# Designing a minibinder against a DUF6036 protein

Our target is a DUF6036 domain-containing protein from Methylobacterium.

Target sequence: MPQDWHLRASPYESAGCPGVTAIVPEQNDVALAKLVAWRDKDQAWLQSGVTAGLFSLAVMRSRLDRMPASVLDEDELMRRLSSLAAACGIDAGHGHDAAPQLDP

Starting binder: GKTIYLGPEEYYKGEDPKEVEKLIKKAFKAIAKDIIKMAKTQPEEARQLLRQMQAAAAAYDSVIDKEIPKLFKKAKKLIKKNQ

Computed backbone of the complex, before any changes:
Amino acid sequence: MPQDWHLRASPYESAGCPGVTAIVPEQNDVALAKLVAWRDKDQAWLQSGVTAGLFSLAVMRSRLDRMPASVLDEDELMRRLSSLAAACGIDAGHGHDAAPQLDP
Amino acid sequence: GKTIYLGPEEYYKGEDPKEVEKLIKKAFKAIAKDIIKMAKTQPEEARQLLRQMQAAAAAYDSVIDKEIPKLFKKAKKLIKKNQ
Repeated sequence: MPQDWHLRASPYESAGCPGVTAIVPEQNDVALAKLVAWRDKDQAWLQSGVTAGLFSLAVMRSRLDRMPASVLDEDELMRRLSSLAAACGIDAGHGHDAAPQLDP
Repeated sequence: GKTIYLGPEEYYKGEDPKEVEKLIKKAFKAIAKDIIKMAKTQPEEARQLLRQMQAAAAAYDSVIDKEIPKLFKKAKKLIKKNQ
């Protein structure tokens, strides 16, 4: 995930899990972790999320320069984002925001 | 209190992996049940939390059993009913 992911995360406490605070990341930051993992199932999940409006390619792109340099270089992350956009039928250089729809 | 991160696994270094997985499963189940309870009276808040939790669950798909996705499906159905 981007190094600043905590700034967007939500703390949550449930009575069903007393004494525990769950730090729930913002969904685009989770998508970026899967962009690094890049397994076939991650690619399918990313495509579904972009199509459903759960992830925004524009938001993900804007956070690439904050990814830890030790995990993957930025050029490779950009190639993966472009591949994801193409798989979703989105032009990589134009009109890349997904429609605001819920989970698939 | 204890803090758990429903994000990158590197934040769990130095902890027993089995105990961390157990706590994560418990948290996902508890939060999924809370979303179901919220669906009737707070459908927009339930929807927003469900979206975040479904994304977080993908990070733990090797740990999360099939009960949790079923709870998310139930929550989504109830949220739609009460919007």

Every structure and binding effect here is a model's prediction, presumably a reasonable guess, but never a measurement.

## Design 1

Given the binder change Ile4 to Phe, predicted binding drops. Position 4 lies in the binder's strand, whose backbone pairs with the target's Thr21 and Ile23. The ring keeps that pairing, still touches the target's Val20 and Ala22, and adds Thr21. So the contacts don't explain the loss, though a β-branched residue may suit this strand better. We keep the starting binder as the incumbent, our best so far.

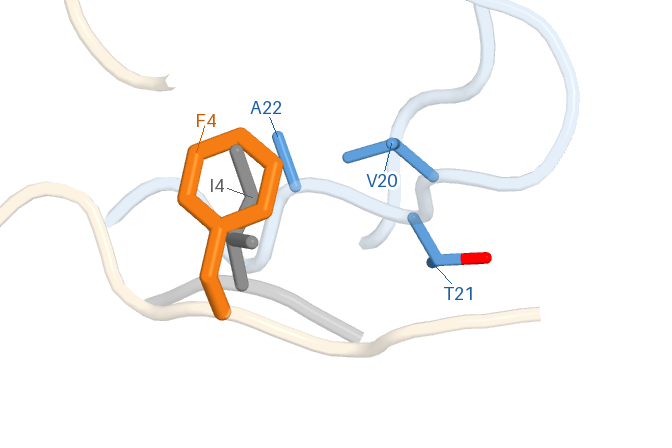
Ile4 to Phe, with the old side chain gray, the new one orange, and the target's Val20, Thr21 and Ala22 blue. These views use one predicted model apiece and draw its polar contacts as dashes; the text follows the consensus of the predictions, so the two can differ.

## Design 2

Here is the binder carrying Ala27 to Leu, Arg51 to Phe and Ala58 to Asp, which is predicted to outperform the incumbent.

Look at the third helix. Arg51 touches the target's Leu54 and hydrogen-bonds to its Gly53 backbone, whereas Phe51 spreads across the target's Trp45, Ser48, Gly49, Leu54 and Phe55. That largely nonpolar patch plausibly suits a ring. Asp58 gives up alanine's packing on the target's Trp45 and forms a salt bridge with its Lys34, though close to its like-charged Asp42. In the second helix, Leu27 reaches the target's Ala22. We can't divide the credit, and all three changes go forward.

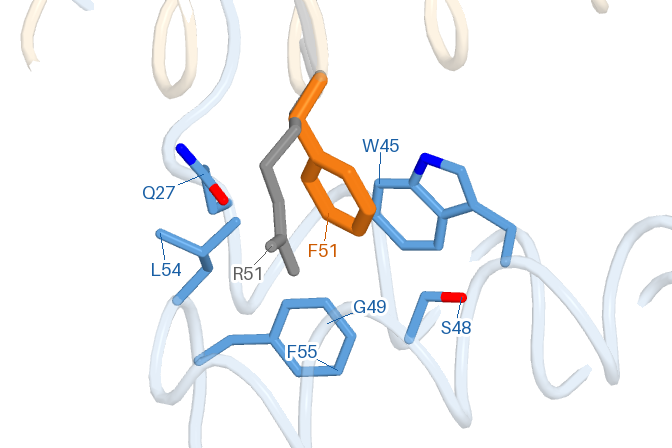
Arg51 to Phe near the target's Trp45, Leu54 and Phe55, with the old binder laid onto the new pose.

## Design 3

Together, Leu6 to Ser, Leu23 to Tyr and Asp34 to Ser greatly destabilize the modelled complex. The model cannot place this binder reliably, so we can only ask what is at stake. In the incumbent, Leu6 rests on the target's Ala22, Asp34 hydrogen-bonds to its Tyr12 and Ser14, and Leu23 grazes its Val20. The small serines may forfeit both packing and polar anchoring. The incumbent stays.

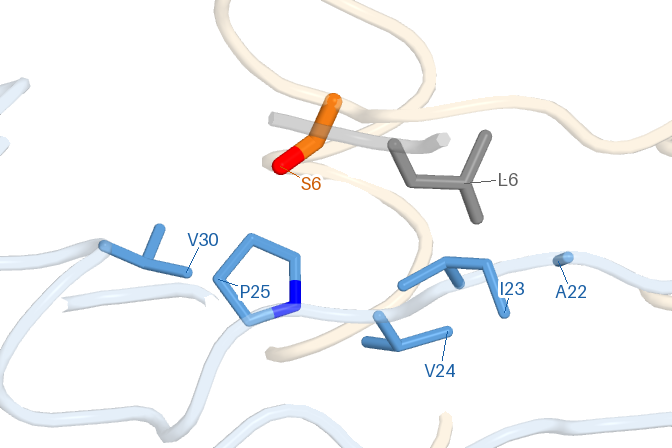
Leu6 to Ser, beside the target's Ala22, Ile23 and Val24.

## Design 4

Our model estimates that Lys26 to Tyr leaves binding about the same. Either side chain lies against the target's Cys17 from the second helix, so the ring finds no new partner. We keep lysine.

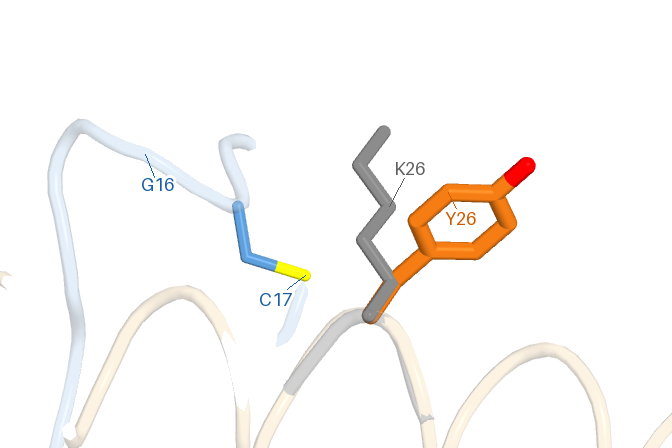
Lys26 to Tyr, beside the target's Gly16 and Cys17.

## Design 5

With Leu6 to His, Leu27 to Ala and Phe51 to Leu, predicted association seems to deteriorate sharply. His6 still touches the target's Ala22 but loses the backbone hydrogen bond to its Ile23. Ala27 falls short of the target's Ala22, and Leu51 lets go of its Ser48 and Gly49. Weaker strand pairing and thinner packing could both contribute, and we discard all three changes.

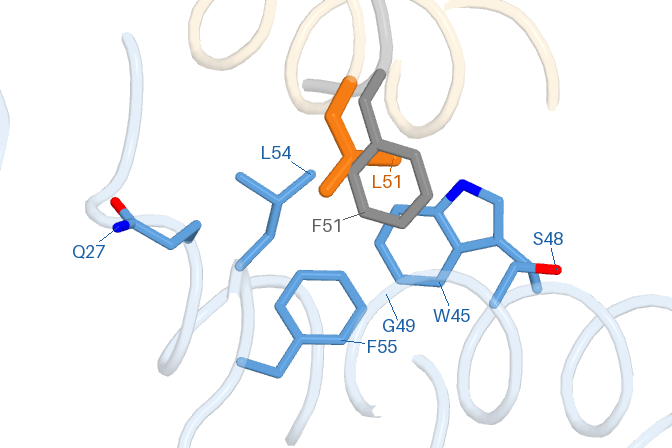
Phe51 to Leu, among the target's Trp45, Ser48, Gly49, Leu54 and Phe55.

## Design 6

As far as predicted binding goes, the pair Gly1 to Ser and Ile31 to Glu is detrimental. Ser1 makes fuller contact with the target's Gly19, and Glu31 still meets its Tyr12. But a carboxylate now replaces a hydrocarbon against that ring, and shielding a charge from water is costly. That is a likely explanation, although neither change is tested alone. Neither is kept.

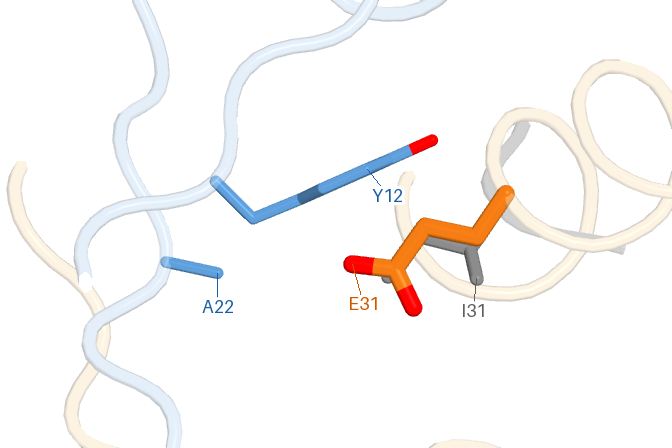
Ile31 to Glu, near the target's Tyr12 and Ala22.

## Design 7

Given Ile4 to Tyr, Leu27 to Phe and Phe51 to Ser, computed binding drops steeply. Tyr4 loses the backbone bond to the target's Ile23. Ser51 abandons the nonpolar patch for a hydrogen bond to the target's Gln27, and the binder's Asp58 loses its salt bridge. Phe27 actually touches more of the target, adding Tyr12, Cys17 and Val20, but apparently that cannot compensate. The incumbent stands.

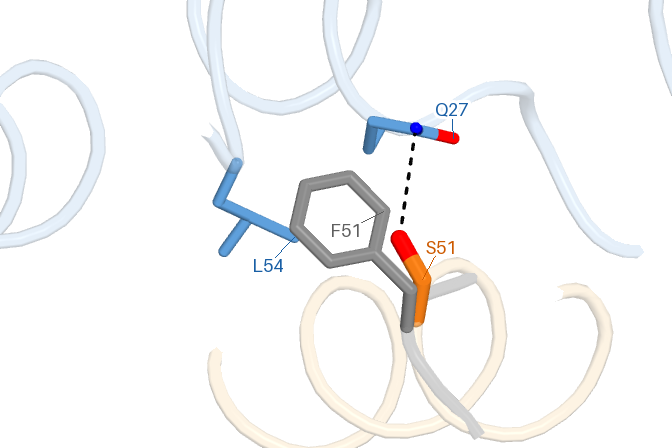
Phe51 to Ser near the target's Gln27 and Leu54, with the old binder laid onto the new pose.

## Design 8

Here is the binder carrying Lys26 to Asn, which roughly matches the incumbent in predicted binding. The shorter side chain only brushes the target's Cys17. Since lysine, tyrosine and asparagine fare alike, this contact probably matters little. Lysine remains.

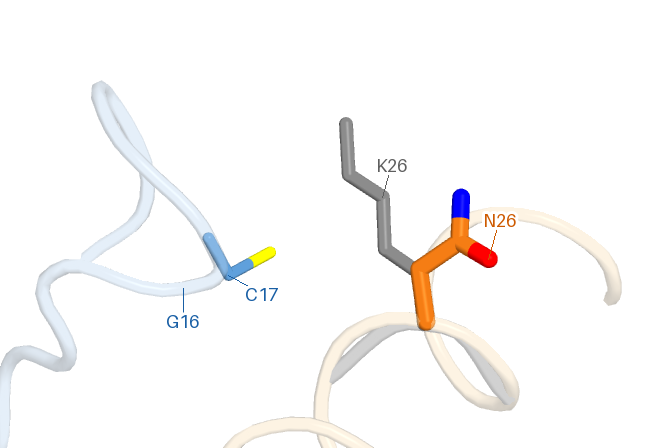
Lys26 to Asn, next to the target's Gly16 and Cys17.

## Design 9

Ala56 to Leu stabilizes the modelled complex. Alanine, in the third helix, makes no lasting contact, while leucine reaches the target's Pro25 and Val30. This change comes alone, so we can credit it, and the likely reason is that it fills a gap beside two nonpolar side chains. This design becomes the incumbent.

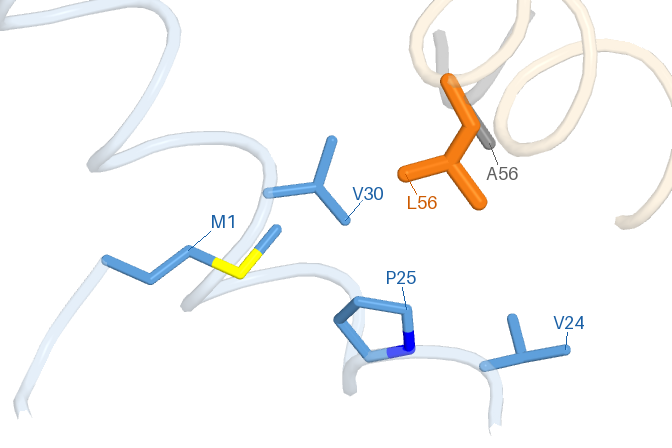
Ala56 to Leu, facing the target's Val24, Pro25 and Val30.

## Design 10

Our model estimates that Glu10 to Gln with Gln52 to Arg makes no appreciable difference to binding. In the first helix, Gln10 loses glutamate's contact with the target's Trp5. Arg52 preserves the hydrogen bond to the target's Pro25 backbone and adds its Val30, while the binder's Met53 slips off the target's Val24. These shifts may cancel, or may all be minor. We keep neither change.

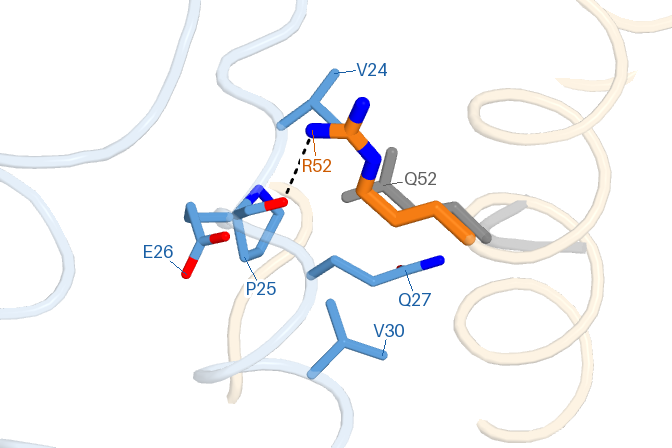
Gln52 to Arg, near the target's Val24, Pro25, Gln27 and Val30.

## Design 11

With Leu23 to Ile, predicted association seems to hold. Both isomers sit against the target's Val20 from the second helix, and that contact appears indifferent to their branching. Leucine stays.

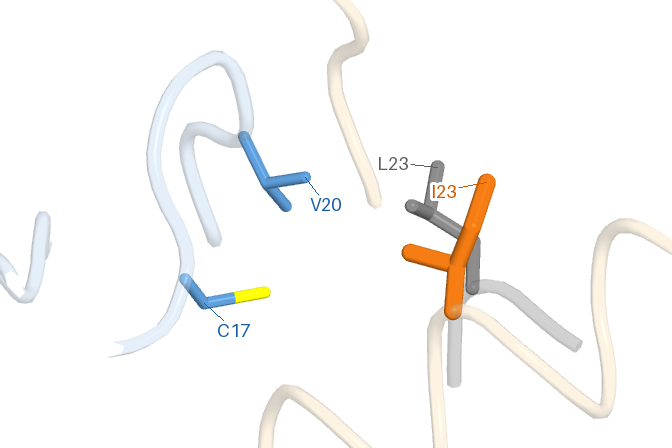
Leu23 to Ile, beside the target's Cys17 and Val20.

## Design 12

For predicted binding, Lys2 to His is essentially neutral. This strand position hydrogen-bonds to the target's Gly19 and Thr21 through backbone atoms, which histidine supplies just as well. We keep lysine.

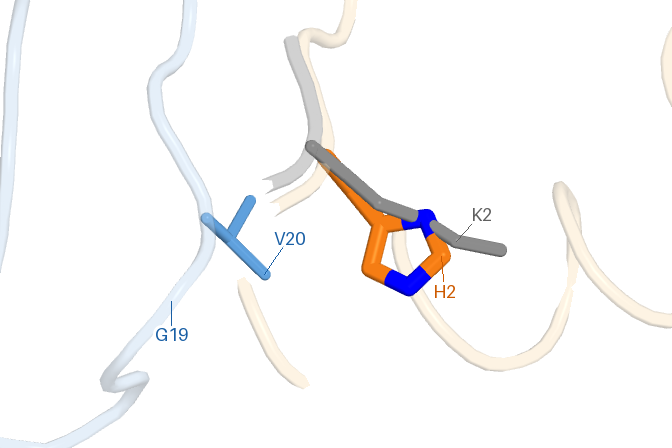
Lys2 to His, beside the target's Gly19 and Val20.

## Design 13

Given Leu27 to Phe, Leu49 to Met and Phe51 to Leu, expected binding falls. Met49 keeps leucine's contact with the target's Tyr12, and Phe27 trades the target's Cys17 for that same tyrosine. Leu51 retains only the target's Leu54, and the binder's Asp58 again loses its salt bridge. Every design that removes Phe51 so far fares worse, which suggests the ring matters, but each also alters position 27. The incumbent stays.

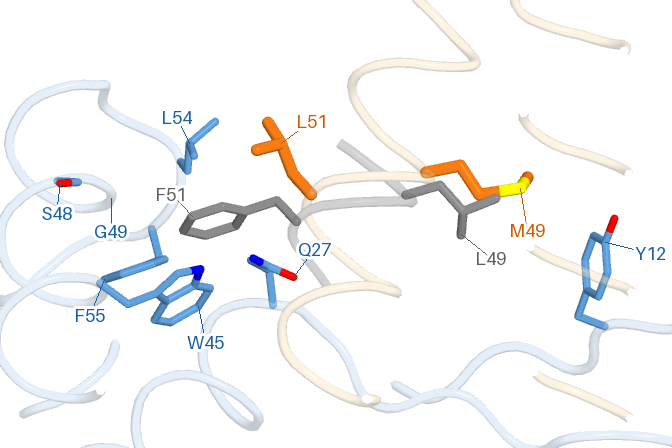
Phe51 to Leu and Leu49 to Met, with the target's Tyr12, Trp45, Leu54 and Phe55.

## Design 14

Here is the binder carrying Arg47 to His, predicted to bind about as well as the incumbent. Arginine only skims the target's Ala52, and histidine has no consistent partner, so there is presumably little to lose. Arginine stays.

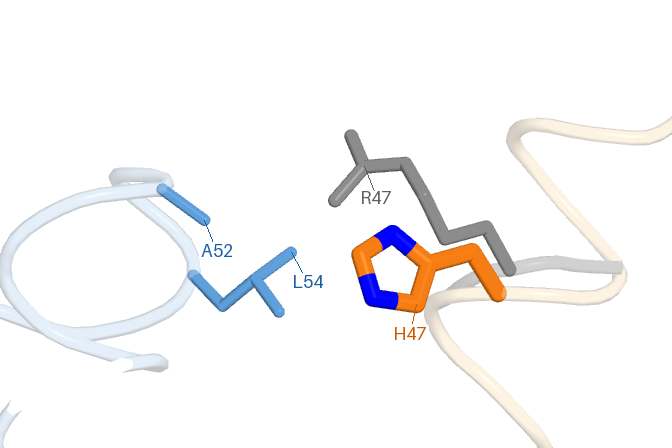
Arg47 to His, near the target's Ala52 and Leu54.

## Design 15

Lys2 to Gln, Leu23 to Phe and Leu49 to Val leave the modelled complex about as stable as before. Gln2 preserves the backbone pairing, and Phe23 still meets the target's Val20. Val49 no longer reaches the target's Tyr12, which hints that this contact is dispensable. None of these changes goes forward.

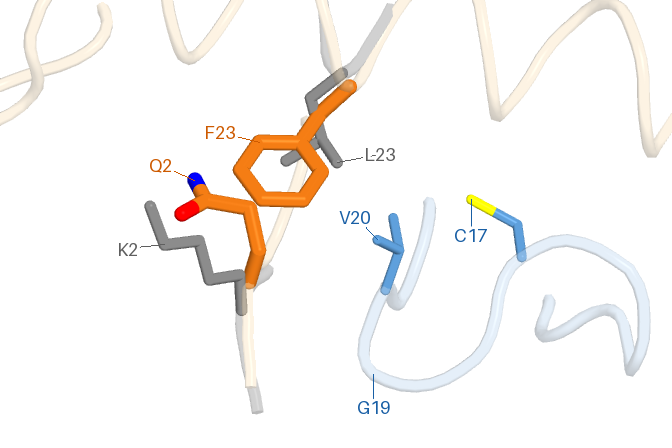
Lys2 to Gln and Leu23 to Phe, near the target's Cys17, Gly19 and Val20.

## Design 16

Our model estimates that Gln48 to Glu with Leu56 to Ile boosts binding. Glu48 lies against the target's Leu54, as glutamine does, and Ile56 keeps the target's Pro25 and Val30. A few contacts even disappear, including that of the binder's Phe51 with the target's Phe55. The contacts don't account for this gain, and we can't say which change supplies it. Both enter the incumbent.

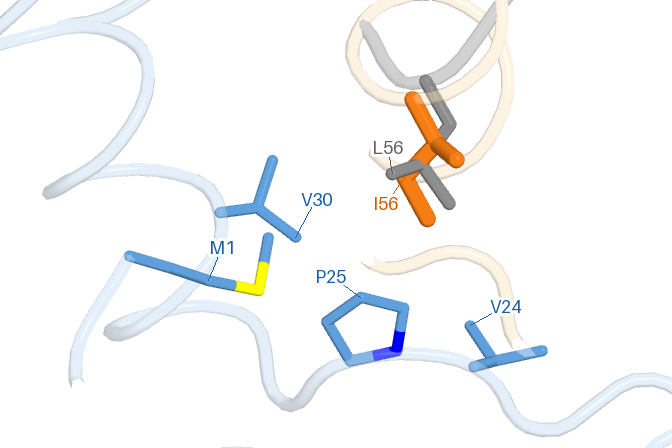
Leu56 to Ile, facing the target's Val24, Pro25 and Val30.

## Design 17

With Leu6 to Ala, Glu10 to Tyr and Leu27 to Gly, predicted association seems to deteriorate badly. Tyr10 gains contact with the target's Trp5, but Ala6 loses the backbone bond to its Ile23, and Gly27 cannot reach its Ala22. The binder's Ile56 also comes away from the target's Pro25. Glycine may weaken the second helix as well. We discard all three.

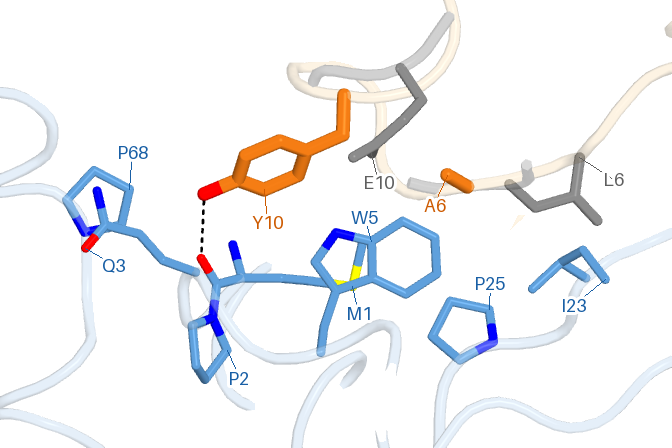
Leu6 to Ala and Glu10 to Tyr, near the target's Trp5, Ile23 and Pro25.

## What the target wants

Design 16 is our best overall, with far better predicted binding than the start. It carries Leu27, Glu48, Phe51, Ile56 and Asp58.

Final binder: GKTIYLGPEEYYKGEDPKEVEKLIKKLFKAIAKDIIKMAKTQPEEARELLFQMQAIADAYDSVIDKEIPKLFKKAKKLIKKNQ

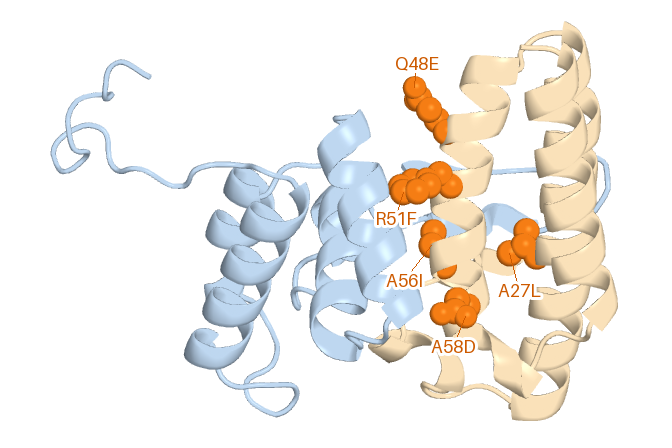
The final complex, with the target pale blue, the binder pale orange, and side chains that differ from the start as orange spheres.

The predictions favor a binder strand paired, backbone to backbone, with the target's Gly19, Thr21 and Ile23. Within and just after that strand, they favor isoleucine over aromatics at position 4, and leucine at position 6, whose replacements all come in heavily losing combinations.

On the helices, they favor nonpolar side chains against nonpolar surfaces: Phe51 over the target's Trp45 and Leu54, isoleucine or leucine at 56 against its Pro25 and Val30, Leu27 on its Ala22, and Ile31 on its Tyr12. Around these, the binder's Asp34 hydrogen-bonds to the target's Tyr12 and Ser14, and its Asp58 pairs with the target's Lys34 and Lys41, though neither aspartate is tested alone.

Binder positions 2, 23, 26 and 47 appear tolerant, and offer no predicted gain with the residues we see here. What the predictions disfavor, mostly on the evidence of combined changes, is disturbing the strand pairing, shrinking the side chains at 6, 27 or 51, and putting a charge at 31.